# Minibinder variants against an actinomycete response regulator

The target is a two-component system response regulator from Actinomycetes, or possibly one domain of it.

Target sequence: MEIGDPARVLLVDASQLITEGLRISLQRTRRFRVVGVAHTSAEALRCLRGLLVDLVITDLCVPGGGPLRTVRDVREHRPTARTAVVSEMDSPEWAKAALEEGASAYLLKTTPLRELLPAFAEVLTGTDTLPDPRLGGLVSPPAELPPHTGLPQLSAREFDVLAEMLKGLDNTSIGRHLFISTDTVKTHVKAILRKLGARDRAQVVAMVLSGRVPH

Starting binder sequence: SREMIESAYDHLQAFEVVAKQNVEKGKAEGDKEYYEASKKGLKAAREAIKAIKAGDYEKMREKAREYFESMKFEPRILKYSIFQDMKELVLSV

All structures and effects on binding described here are computed, not measured.

## Helices 4 and 5

Step 1 pairs Arg76Phe in binder helix 4 with Asp85Tyr in helix 5, and the variant underperforms in silico. In the starting design, Arg76 forms salt bridges with target Glu88 and Asp160, while Asp85 rests against target Leu113. The variant cannot be placed reliably on the target, so its contacts are unknown. Losing a positive charge beside acidic partners is a plausible cause, though the swaps are not tested separately. The starting design remains the baseline.

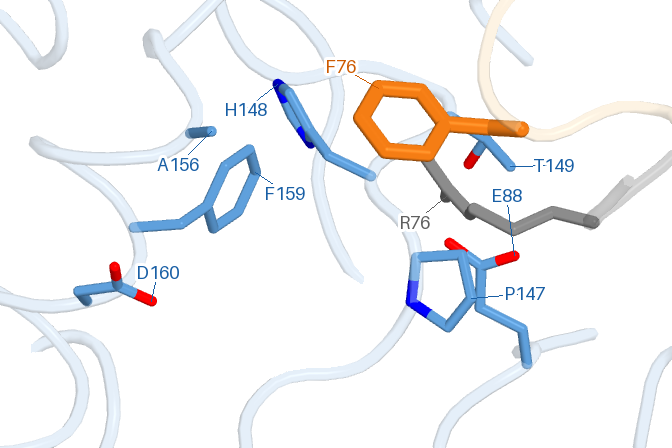
Arg76Phe near target Glu88, Phe159 and Asp160, with the old side chain in gray, the new one in orange and target residues in blue. Here and below, any dashes link polar atoms that lie close in one sampled model; the description keeps to bonds found in a majority of the models.

## Helix 1, from target Gln16 to Arg28

Step 2 makes His11Phe in helix 1, and predicted affinity rises. Both rings lie against target Ile24, but phenylalanine is larger and nonpolar, which probably suits that aliphatic side chain better than a polar imidazole does. Elsewhere, a hydrogen bond from binder Ser81 moves from the backbone of target Thr111 to that of Thr110. His11Phe joins the baseline.

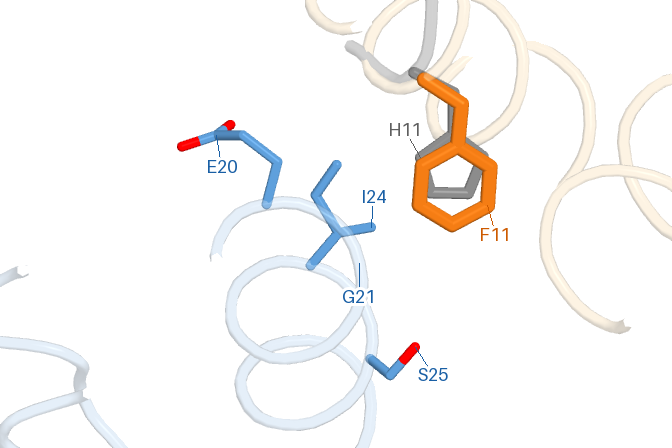
His11Phe with target Glu20, Gly21, Ile24 and Ser25.

Step 3, Gln21Asn, leaves predicted affinity about where it was. The swap shortens an amide side chain farther along helix 1. Either version only grazes target Gln16, so there seems little to gain or lose in this background. The baseline keeps Gln21.

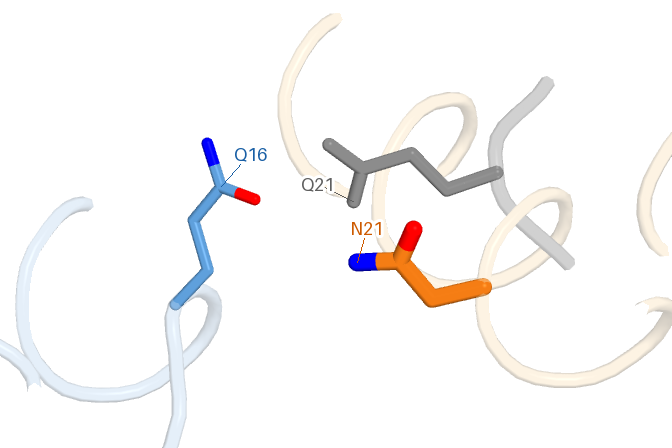
Gln21Asn beside target Gln16.

In step 4, Ser7Leu gives a design that is predicted to bind more tightly. Serine, near the start of helix 1, hardly reaches target Ile24 and Arg28, whereas leucine settles against Arg28. Arginine has a nonpolar stem beneath its charged tip, and covering that stem may account for the gain. Although binder Asp85 loses its contact with target Leu113, Ser7Leu is carried forward with His11Phe.

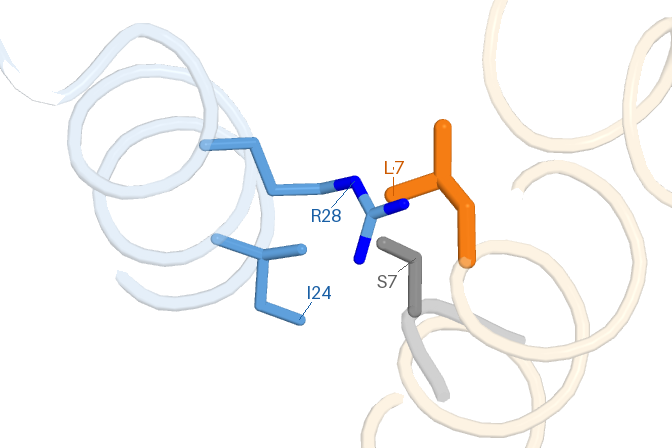
Ser7Leu with target Ile24 and Arg28.

## Around target Leu17, Lys109 and Leu113

Step 5 combines Val18Gly in helix 1 with Ser81Gly at the start of helix 5, and the modelled interface improves greatly. Val18 sits against target Leu17, which Gly18 only brushes. Gly81 keeps the main-chain hydrogen bond to the backbone of target Lys109 but gives up serine's packing and hydrogen bond with Thr110. Meanwhile, binder Gln21 gains hydrogen bonds to the backbone of target Ala14 and Gln16, binder Asp85 returns to target Leu113, and binder Ile82 leaves target Ile18.

Removing bulk may let neighboring residues seat better, but neither swap can take the credit alone. Both enter the baseline.

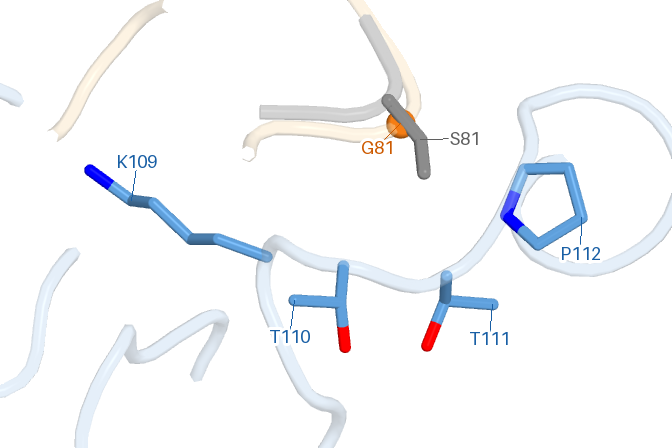
Ser81Gly with target Lys109, Thr110, Thr111 and Pro112.

Step 6 introduces Phe15Val in helix 1 and Ile82Phe in helix 5, and predicted affinity falls. Phe15 leans on target Leu17, which the smaller valine scarcely reaches. Ile82 nestles among target Leu22, Leu113 and Leu116; Phe82 keeps Leu113 but otherwise meets Leu17, Ile18 and Gly21. The binder shifts, and its Met86 comes off target Gly21. The cost could lie in the smaller side chain at 15, in a ring that fits the leucine cluster poorly, or in both. Neither swap is kept.

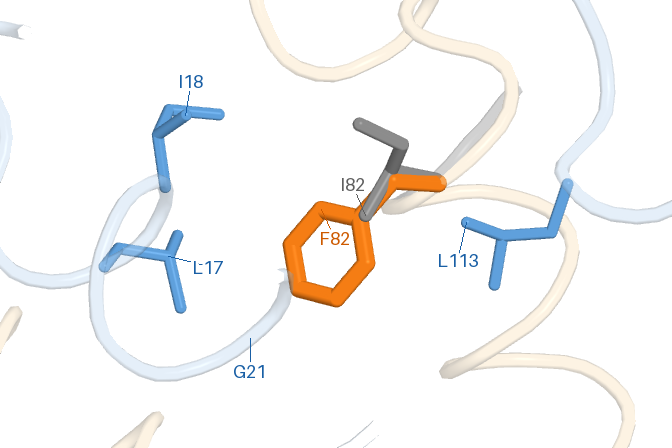
Ile82Phe among target Leu17, Ile18, Gly21 and Leu113, with the old binder overlaid on the new pose.

With Met86Arg in helix 5, the step 7 design is predicted to bind far more weakly. Methionine covers target Gly21, where the lack of a side chain leaves the helix surface open. Arginine covers it too and adds a hydrogen bond to its backbone, but the binder moves and its Ile82 loses target Leu113. A long, charged side chain is probably costly to bury in this nonpolar area, and the new hydrogen bond does not appear to compensate. Met86 stays.

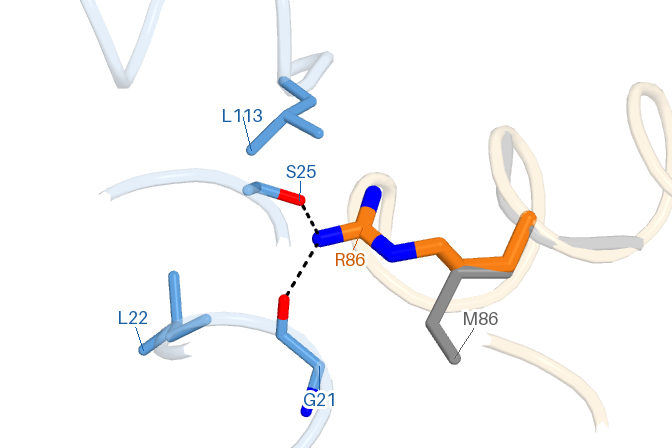
Met86Arg with target Gly21, Leu22, Ser25 and Leu113, the old binder superposed on the new pose.

Step 8 brings together Tyr80Glu, in the loop before helix 5, and Asp85Tyr, and the variant performs about like the baseline in silico. Tyr80 lies against target Ile18 and Lys109 and hydrogen-bonds to Glu88. Glutamate retains the packing and trades that hydrogen bond for a salt bridge with Lys109. Tyr85 stays on target Leu113 but lacks aspartate's hydrogen bond to its backbone. As the pose adjusts, binder Ile77 and Ile82 reach target Ile18, and binder Met86 reaches target Leu17.

Gains and losses may cancel, and the baseline is unchanged. That Tyr85 is tolerated here points toward Arg76Phe as the trouble in step 1, although the backgrounds differ.

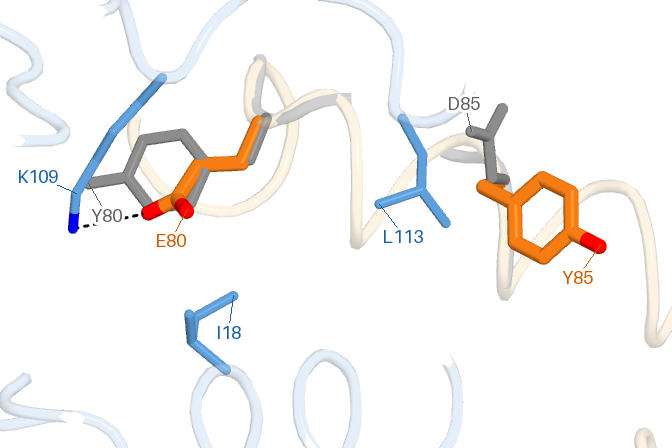
Tyr80Glu and Asp85Tyr with target Ile18, Lys109 and Leu113, the old binder overlaid on the new pose.

Step 9 tests Asp85Glu, and predicted affinity holds steady. The longer acid preserves both the packing and the backbone hydrogen bond at target Leu113. It also touches target Pro112 and engages Arg114 through a salt bridge and a backbone hydrogen bond. These additions bring no clear benefit, perhaps because water competes for such polar partners and a longer side chain costs more to hold still. The baseline keeps Asp85.

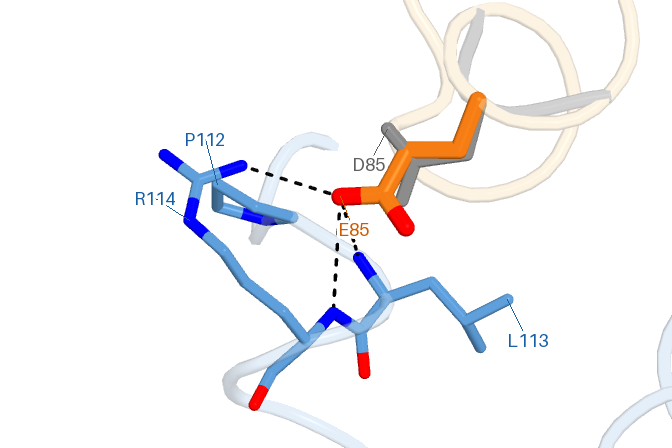
Asp85Glu with target Pro112, Leu113 and Arg114, the old binder superposed on the new pose.

## Helix 1 and other helical positions

Step 10 is Asp10Glu in helix 1, which makes no appreciable difference in silico. Both acids rest on target Ile24, and the extra methylene finds no new partner. The swap is set aside.

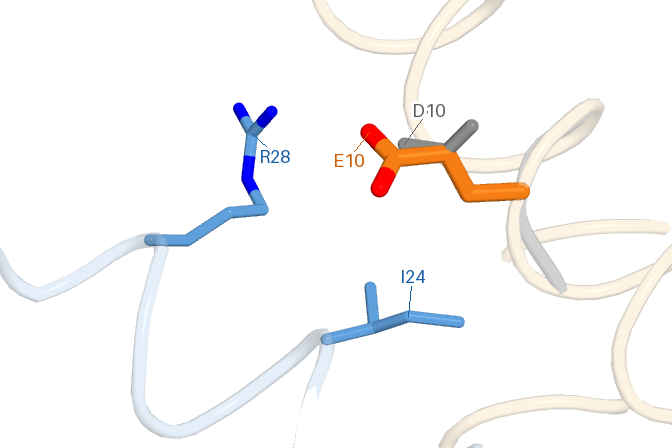
Asp10Glu near target Ile24 and Arg28, with the old binder overlaid on the new pose.

In step 11 the swap is Phe15Thr, and the modelled interface deteriorates. Threonine still contacts target Leu17, but the binder repositions and its Gln21 loses the hydrogen bonds to the backbone of target Ala14 and Gln16. Binder Leu7 picks up target Ile24 as binder Asp10 leaves it, pairing with target Arg23 while approaching the like-charged Glu20. Together with step 6, this suggests that a large nonpolar side chain at 15 helps hold helix 1 in place. Phe15 is retained.

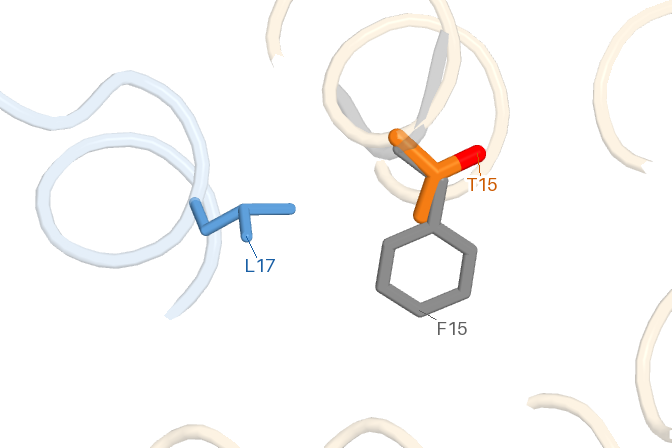
Phe15Thr beside target Leu17, with the old binder superposed on the new pose.

Step 12 couples Asp10Asn with Gly81Ala, and the design is predicted to bind about as tightly as the baseline. Asn10 lies on target Ile24 as aspartate does, so the charge appears dispensable. Ala81 maintains the main-chain hydrogen bond with target Lys109 and adds contact with Thr110, Thr111 and Pro112. In the shifted pose, binder Tyr34 meets target Arg157 and binder Arg76 meets target Asp160. Unless the swaps offset each other, position 81 has room for a methyl group. Neither is adopted.

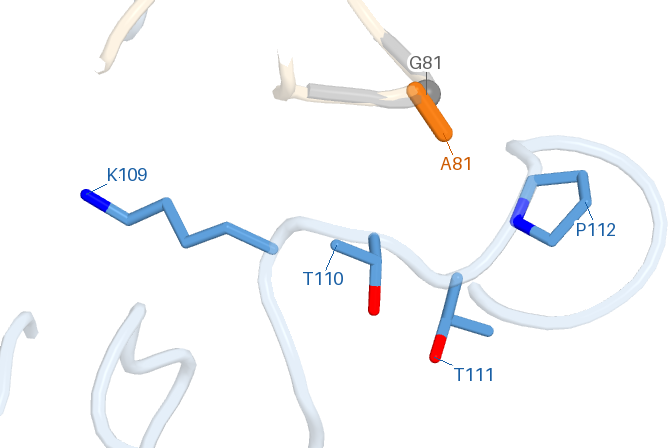
Gly81Ala with target Lys109 through Pro112, the old binder overlaid on the new pose.

Step 13 places Ala37Leu in helix 2, with essentially no change in predicted affinity. Neither side chain makes a consistent contact with the target, so the added nonpolar surface presumably has nothing there to cover. Ala37 remains.

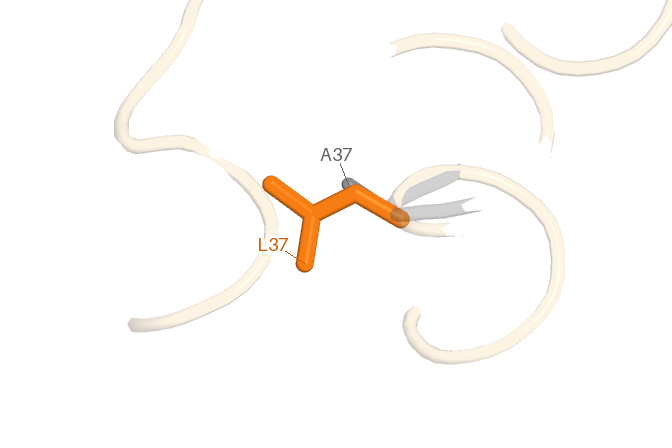
Ala37Leu, with the old binder superposed on the new pose and no target residue near enough to draw.

Step 14 joins Asp10Glu to Gln21Glu, both in helix 1, and the variant roughly matches the baseline in silico. Glu10 again sits on target Ile24. Glu21 keeps glutamine's packing and backbone hydrogen bond at target Gln16 but loses the bond to target Ala14, consistent with a carboxylate accepting hydrogen bonds without donating them. That bond may therefore contribute little by itself. The baseline stands.

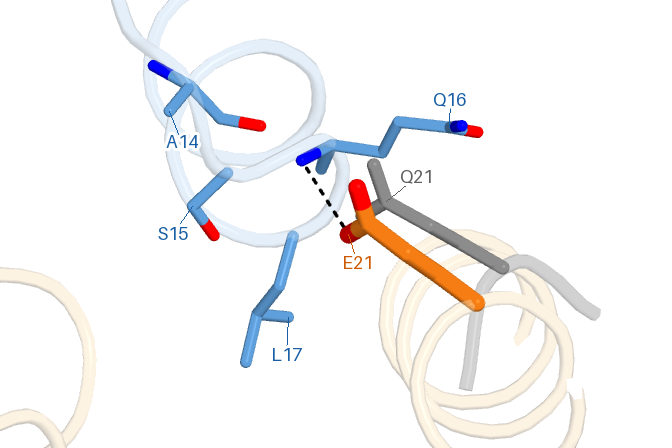
Gln21Glu with target Ala14, Ser15, Gln16 and Leu17.

Step 15 makes Glu3Tyr near the binder's amino terminus, and predicted affinity stays level. Glutamate only skims target Arg28, while tyrosine lies against it. Aromatic rings often pair well with arginine, but this contact may be too peripheral to matter. The swap is not carried forward.

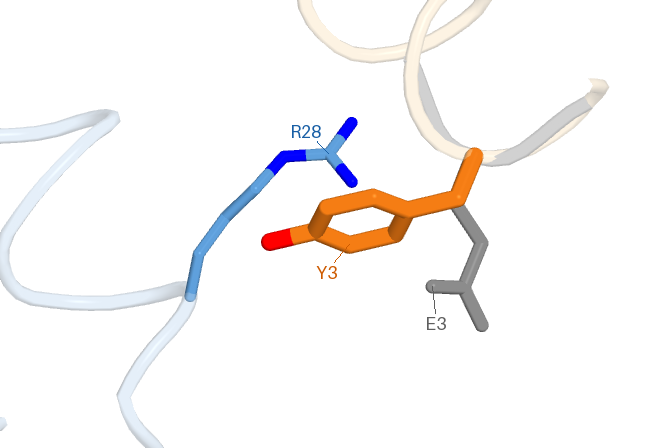
Glu3Tyr beside target Arg28, with the old binder overlaid on the new pose.

## The whole interface

The best design is the one from step 5, carrying Ser7Leu, His11Phe, Val18Gly and Ser81Gly. It far outperforms the starting design in silico, and its interface is predicted with confidence.

Final binder sequence: SREMIELAYDFLQAFEVGAKQNVEKGKAEGDKEYYEASKKGLKAAREAIKAIKAGDYEKMREKAREYFESMKFEPRILKYGIFQDMKELVLSV

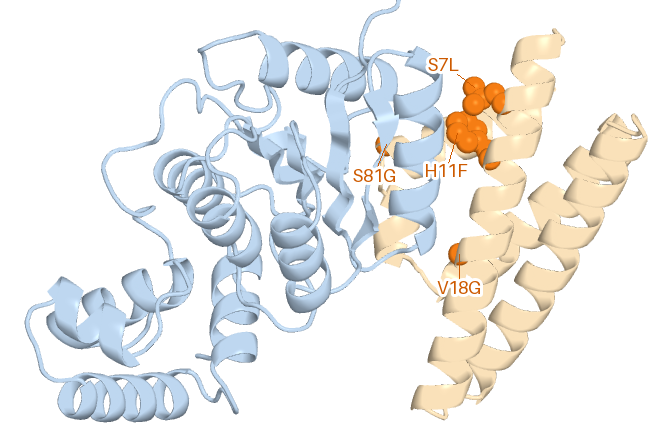
The final complex, with the target in pale blue, the binder in pale orange and side chains that differ from the start as orange spheres.

On binder helix 1, the predictions favor sizeable nonpolar side chains: Leu7 against target Arg28, Phe11 against target Ile24 and Phe15 against target Leu17. Binder Ala14 and Val17, never varied, meet target Glu20 and Gln16, and either glutamine or glutamate at binder position 21 can hydrogen-bond to the target backbone. Glycines at binder positions 18 and 81 are favored as a pair, with alanine apparently tolerated at 81, where the main chain bonds to target Lys109.

On helix 5, the favored design sets Ile82 among target Leu22, Leu113 and Leu116, Phe83 on target Leu17 and Met86 over target Gly21. A positive charge at binder position 76, facing target Glu88, appears worth keeping. Binder positions 3, 10, 37, 80 and 85 accept some alternatives without predicted gain, even where contacts are added.

The predictions argue most strongly against arginine at binder position 86, and also against threonine at 15. They disfavor valine at 15 and phenylalanine at 76 or 82 less certainly, since each is tested only alongside another swap.